A histidine on one helix of the target, a DUF6884 domain-containing protein from Candidatus Methanofastidiosa, lay where the CDR1 and CDR3 loops of a nanobody binder met. All structures and binding effects described here were computed, and none was measured.

Target sequence: MKVLLATACGAKKNKGKMPAIDLYKSSRIKAVYNRKNGADFAVLSAKYGLLYPDRIIKDYEQVLDSRGMHKLMPQVIEFIDKYELIVFFKGGSREEYRELIKQASEAINKPLILIGNRNQEDIGKIEELLLKCTKGDLEKIDEIAPSIETYNLP

Starting binder: DVQLVESGGGSVQAGGSLRLSCAASGRTSSIETMAWFRQAPGKEREFVVAIDLDDGTTSYADSVKGRFTISVDNAKDTVYLQMNSLKPEDTAVYYCAAIGPSSSRSRVYFYWGLGTQVTVSS

Numbered sequentially along each chain, that histidine was His70. Its helix also carried basic Arg67 and Lys71 and nonpolar Met69, Met73, Pro74 and Ile77, while a neighboring target helix presented acidic Glu95, Glu96 and Glu99. The binder's CDR3 spanned both helices, and its framework covered the target around Ile77 and Ala107. Each design below was made from the best one so far, called the reference, and compared with it.

## Design 1: positions 52 and 107

The mutations p.Asp52Asn + p.Arg107Tyr removed two binder charges. Asp52 in CDR2 had formed a salt bridge with target Lys71, and Arg107 in CDR3 had paired with target Glu99 while resting on Gln103. The change was predicted to hurt binding badly. No reliable pose emerged, perhaps because both salt bridges went at once.

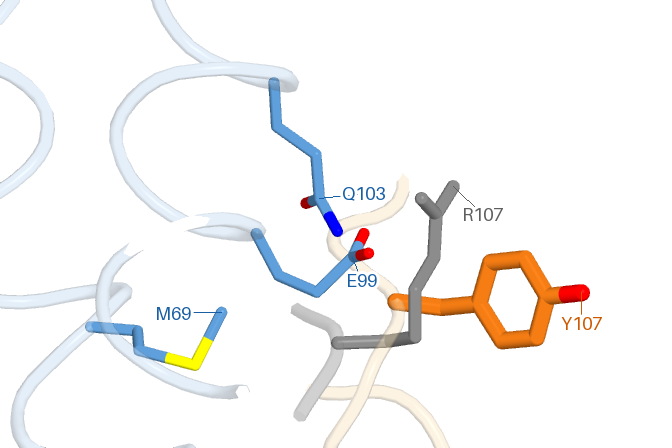
Binder p.Arg107Tyr, with the old side chain in gray, the new in orange, and target Met69, Glu99 and Gln103 in blue. Dashes in these pictures mark polar contacts in a single prediction; the text counts only contacts that most of the models share.

## Design 2: position 106

In CDR3, p.Ser106Thr replaced a serine that hydrogen-bonded to target Glu95 and lay against Glu95, Glu96 and Glu99. It made the modelled binder stickier, and this became the reference. Threonine lost that hydrogen bond but kept the packing and gained a backbone bond to target Gln103. Elsewhere, binder Val108 reached target Met73, and binder Phe47 made a backbone bond to target Asp81. The branched side chain may have steadied the loop.

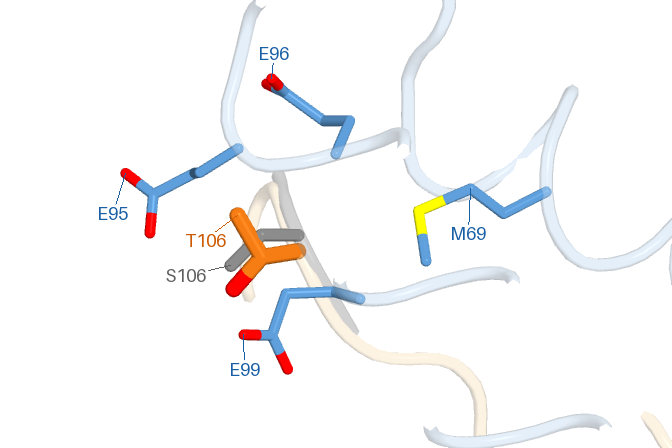
Binder p.Ser106Thr beside target Met69, Glu95, Glu96 and Glu99.

## Design 3: positions 99 and 110

Two nonpolar CDR3 residues changed in p.Ile99Arg + p.Phe110Ser. Ile99 had leaned on target His70, and Phe110 had covered target Met73, Ile77 and Ala107. The predicted effect was strongly unfavorable. The binder found no dependable placement, plausibly because a charge and a small hydroxyl were poor substitutes for hydrophobic packing.

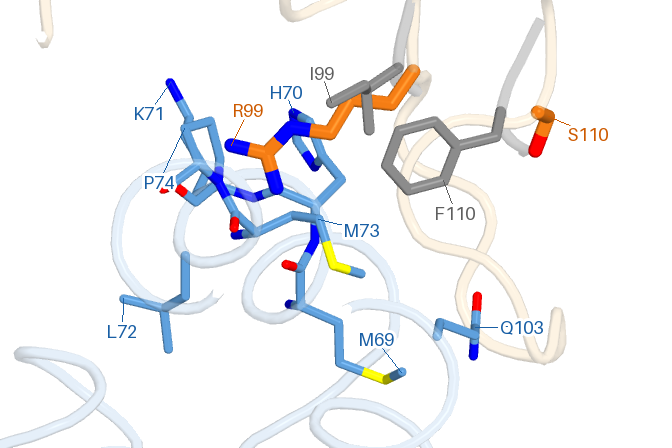
Binder p.Ile99Arg + p.Phe110Ser, overlaid on the reference pose, near target His70, Met73 and Pro74.

## Design 4: positions 52 and 101

With p.Asp52Pro + p.Pro101Gly, the binder exchanged its partner for target Lys71 and a CDR3 proline that sat against target Arg67 and His70. The prediction was a loss of affinity. Pro52 held no lasting contact, Gly101 only grazed His70, and binder Ser102 and Arg107 lost backbone bonds to target Ser66. Reduced packing or a floppier loop could have contributed.

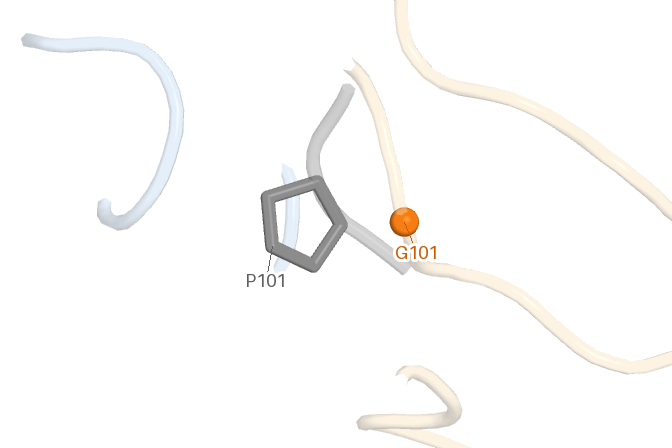
Binder p.Pro101Gly, with the old binder overlaid on the new pose and no target residue near enough to draw.

## Design 5: positions 107 and 108

The pair p.Arg107Asn + p.Val108Ala shortened adjacent CDR3 side chains. Arg107 had contacted target Ser66 and Gln103, while Val108 nestled among target Met69, His70 and Met73. In the model, this seemed to hurt binding severely. No trustworthy complex formed. Alanine may have underfilled the valine's niche, although its effect was not isolated.

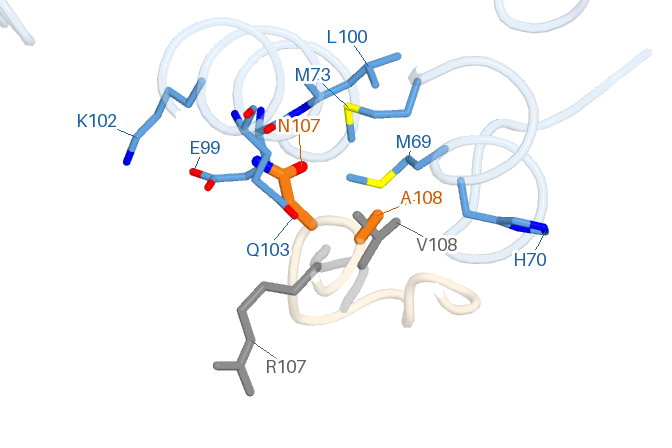
Binder p.Arg107Asn + p.Val108Ala, overlaid on the reference pose, near target Met69, His70, Met73 and Gln103.

## Design 6: positions 32 and 52

Two acids were replaced in p.Glu32Gly + p.Asp52Ile. Glu32 in CDR1 had paired with target Arg67 and touched His70, and Asp52 had paired with target Lys71. The binder was predicted to become stickier, and both mutations were carried forward. Ile52 lay against Lys71, whose long hydrocarbon stem can suit a nonpolar partner. Gly32 hardly reached His70, but binder Thr33 now hydrogen-bonded to the histidine's backbone and touched target Pro74. These gains may have outweighed the lost salt bridges.

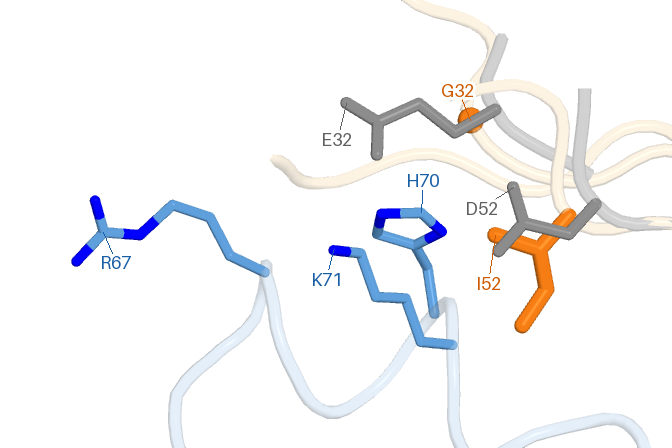
Binder p.Glu32Gly + p.Asp52Ile beside target Arg67, His70 and Lys71.

## Design 7: positions 101 and 107

Before p.Pro101Tyr + p.Arg107Lys, the proline rested on target Ser66, Arg67 and His70, and the arginine bridged target Glu99 and Glu106 and touched Gln103. The computed effect on binding was favorable, making this the reference. Tyr101 kept the proline's partners, Lys107 merely brushed the target, and framework Phe37 gained contact with target Ala107. With salt bridges lost, the contacts did not readily explain the improvement.

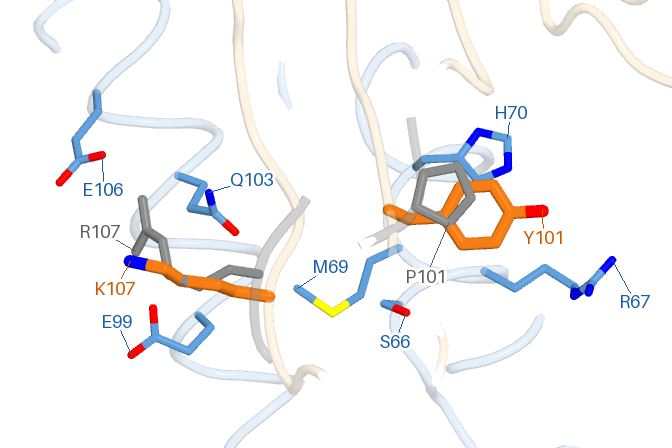
Binder p.Pro101Tyr + p.Arg107Lys beside target Ser66, Arg67, His70, Glu99 and Glu106.

## Design 8: position 54

In CDR2, p.Asp54Glu lengthened an acid that paired with target Lys71. Predicted affinity was essentially unchanged, and the reference stood. Glu54 bridged both Arg67 and Lys71 on the target, but exposed ion pairs often add little because water already solvates their charges well.

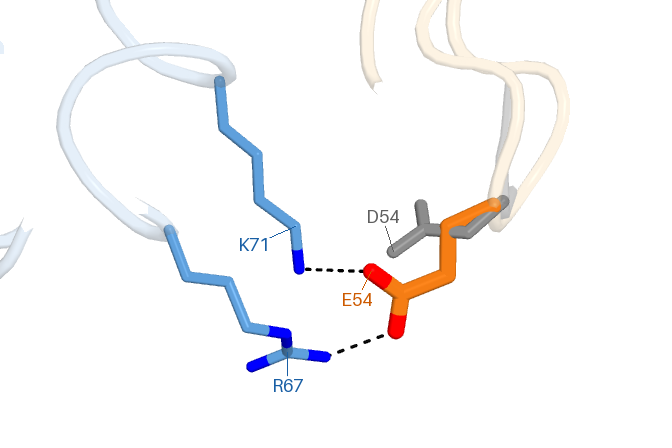
Binder p.Asp54Glu beside target Arg67 and Lys71.

## Design 9: position 101

The mutation p.Tyr101Trp enlarged the ring lying on target Ser66, Arg67 and His70. It was predicted to hurt binding. Tryptophan touched the same residues, and binder Ser104 and Arg105 even gained backbone bonds to Ser66. The contacts left the loss unexplained, though the bulkier ring may have fitted less comfortably.

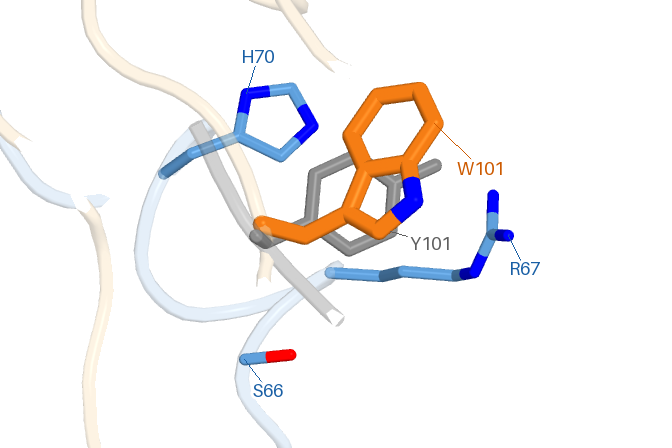
Binder p.Tyr101Trp beside target Ser66, Arg67 and His70.

## Design 10: positions 99 and 110

Hydroxyl groups arrived with p.Ile99Thr + p.Phe110Tyr. Ile99 had contacted target His70 and Met73, and Phe110 target Met73, Ile77 and Ala107. The modelled binder became far less sticky and had no convincing pose. As in design 3, this patch seemed to resist polar groups, which are costly to bury without hydrogen-bond partners.

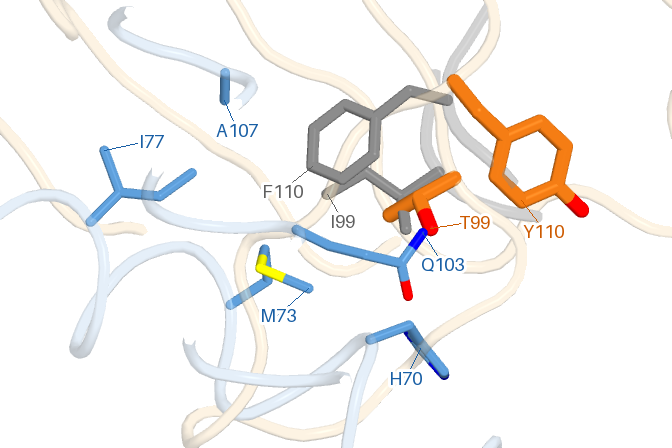
Binder p.Ile99Thr + p.Phe110Tyr, overlaid on the reference pose, near target His70, Met73, Ile77 and Ala107.

## Design 11: positions 101 and 107

In p.Tyr101Asn + p.Lys107Asn, amides replaced the ring on target Ser66, Arg67 and His70 and a lysine that skimmed target Ser66, Met69, Glu99 and Gln103. The predicted effect was unfavorable. Asn101 retained only Arg67, Asn107 no longer reached Glu99, and binder Ser102 lost its bond to Ser66, though binder Arg105 gained one. Thinner coverage of His70 was a possible cause, echoing design 4.

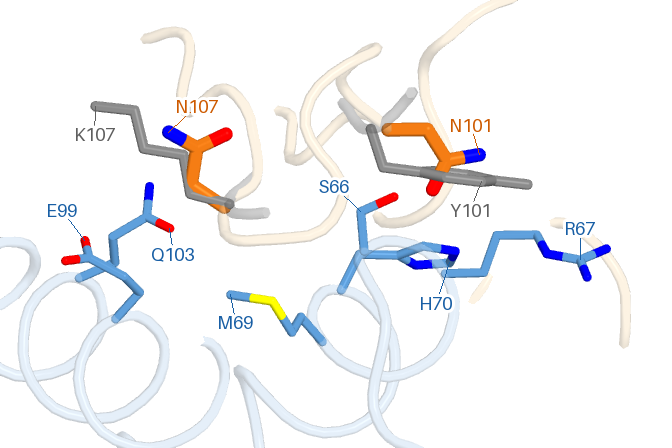
Binder p.Tyr101Asn + p.Lys107Asn beside target Ser66, Arg67, His70 and Glu99.

## Design 12: positions 101 and 105

The pair p.Tyr101Pro + p.Arg105Gly restored proline where tyrosine met target Ser66, Arg67 and His70, and removed a CDR3 arginine that just reached Ser66. No real change in affinity was predicted, so the reference stayed. Proline covered the same residues, and Gly105 bonded to Ser66 backbone to backbone. Either ring apparently served at position 101, unless the two mutations offset each other.

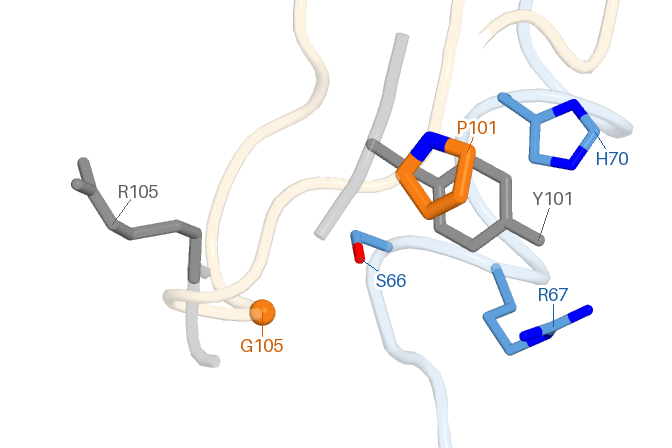
Binder p.Tyr101Pro + p.Arg105Gly beside target Ser66, Arg67 and His70.

## Design 13: positions 32 and 106

Before p.Gly32Phe + p.Thr106Glu, the glycine grazed target His70 and the threonine lay against target Glu96. The mutations were predicted to hurt binding greatly. The pose shifted: Phe32 pressed on His70, binder Thr33 lost its hydrogen bonds to that histidine, and Glu106 made no stable contact. Crowding in CDR1, repulsion from the acidic helix, or both could have been responsible.

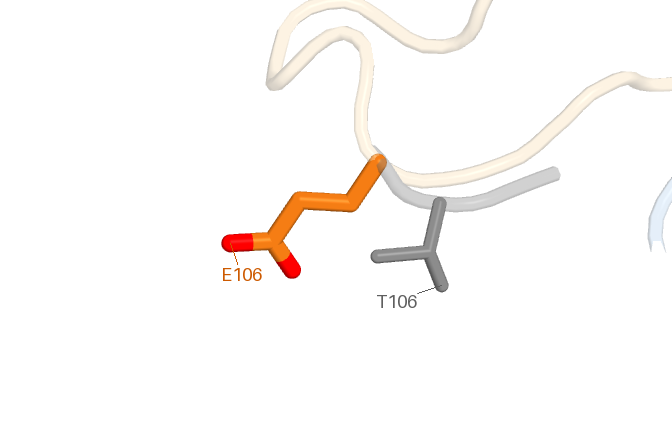
Binder p.Thr106Glu, with the old binder overlaid on the new pose and no target residue near enough to draw.

## Design 14: positions 52 and 106

The mutations p.Ile52Ala + p.Thr106Asn altered residues resting on target Lys71 and Glu96, respectively. They left the modelled binder about as sticky as before and were not kept. Ala52 scarcely reached Lys71, which gained a salt bridge with binder Asp55. Asn106 hydrogen-bonded to Glu96 and the backbone of target Ser66. New polar contacts may have balanced the lost packing.

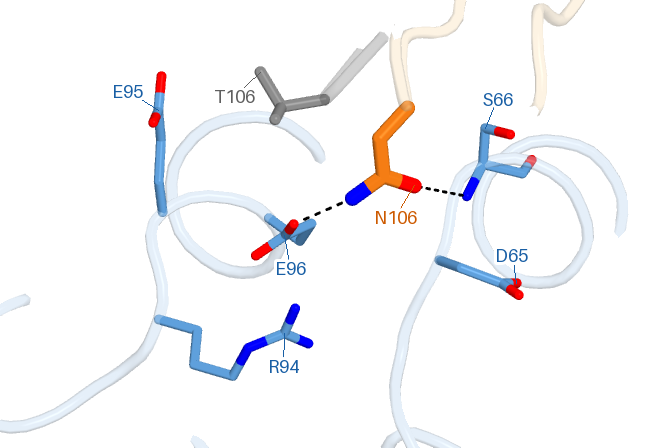
Binder p.Thr106Asn beside target Asp65, Ser66 and Glu96.

## Design 15: positions 32 and 102

With p.Gly32Val + p.Ser102Gln, larger residues replaced the glycine near target His70 and a CDR3 serine whose backbone bonded to target Ser66. The computed effect was strongly unfavorable, and no reliable pose remained. Valine may have disturbed CDR1 next to binder Thr33, but the glutamine could equally have upset CDR3.

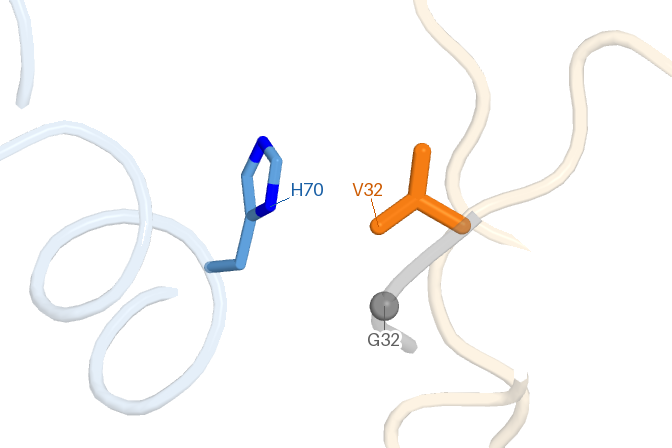
Binder p.Gly32Val beside target His70.

## Design 16: position 100

In CDR3, p.Gly100Val added a side chain where glycine had no persistent target contact. Predicted affinity stayed about level, and the reference was retained. Valine did not engage the target either, which probably explained the indifference.

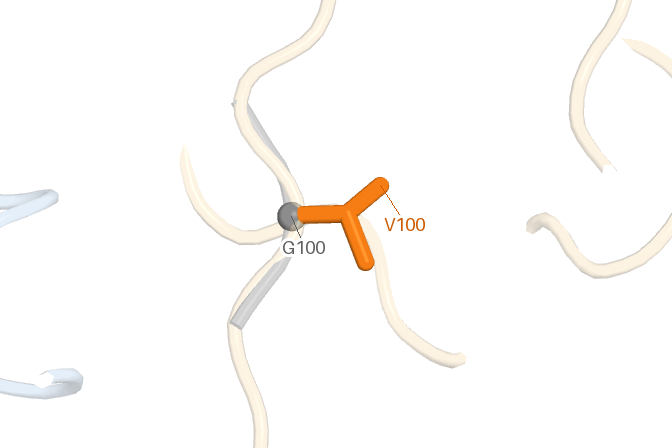
Binder p.Gly100Val, with no target residue near enough to draw.

## Design 17: positions 32 and 108

The pair p.Gly32Thr + p.Val108Ser changed the glycine beside target His70 and the valine seated on target Ser66, Met69 and His70. In the model, binding seemed to suffer greatly, and the binder could not be placed with confidence. Together with design 5, this suggested a need for nonpolar bulk at position 108, although Thr32 may have shared the blame.

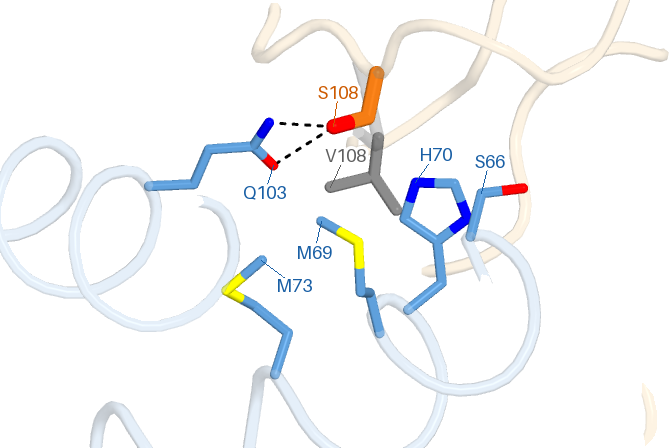
Binder p.Val108Ser beside target Ser66, Met69, His70, Met73 and Gln103.

## Design 18: position 33

In CDR1, p.Thr33Tyr replaced a threonine that hydrogen-bonded to both the backbone and the side chain of target His70. The predicted effect was strongly unfavorable. No credible pose was found. Tyrosine carries its hydroxyl much farther out, so it probably could neither keep those bonds nor fit against the helix.

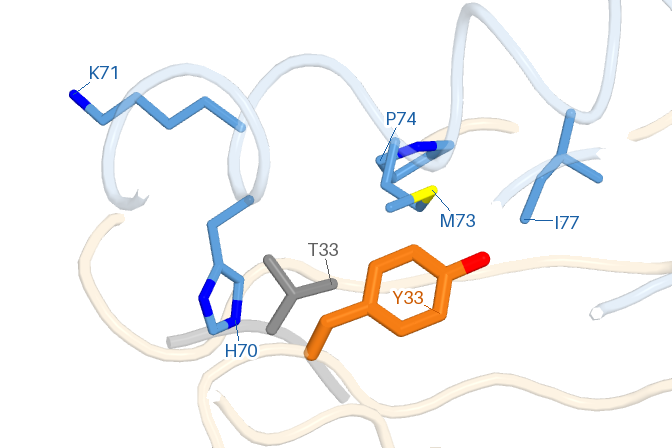
Binder p.Thr33Tyr beside target His70, Lys71, Met73, Pro74 and Ile77.

## What the target wanted

The best overall was design 7, predicted to bind far better than the start, with a confidently modelled interface. It carried p.Glu32Gly + p.Asp52Ile + p.Pro101Tyr + p.Ser106Thr + p.Arg107Lys.

Final binder: DVQLVESGGGSVQAGGSLRLSCAASGRTSSIGTMAWFRQAPGKEREFVVAIILDDGTTSYADSVKGRFTISVDNAKDTVYLQMNSLKPEDTAVYYCAAIGYSSSRTKVYFYWGLGTQVTVSS

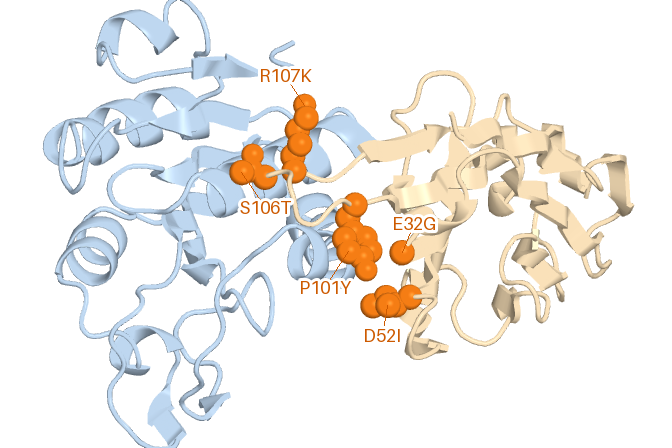
The final complex, with the target in pale blue, the binder in pale orange, and side chains that differ from the start as orange spheres.

The predictions favored a close fit around target His70: a small hydrogen-bonding threonine at binder position 33, glycine at 32, and tyrosine or proline at 101. They also favored nonpolar Ile99, Val108 and Phe110 in the binder, covering target Met69, Met73, Ile77 and Ala107. Framework Phe37, Phe47 and Trp112 extended that hydrophobic contact but were never varied. At the binder's rim, isoleucine served at 52, an acid at 54, a neutral polar residue such as threonine at 106, and lysine or arginine at 107. Salt bridges were a poor guide to predicted affinity.

The clearest binder changes to avoid, each tested alone, were tyrosine at 33 and tryptophan at 101. Paired mutations argued less directly against polar or smaller residues at 99, 108 and 110, glycine or asparagine at 101, bulky or branched residues at 32, and an acid at 106 facing the target's glutamates.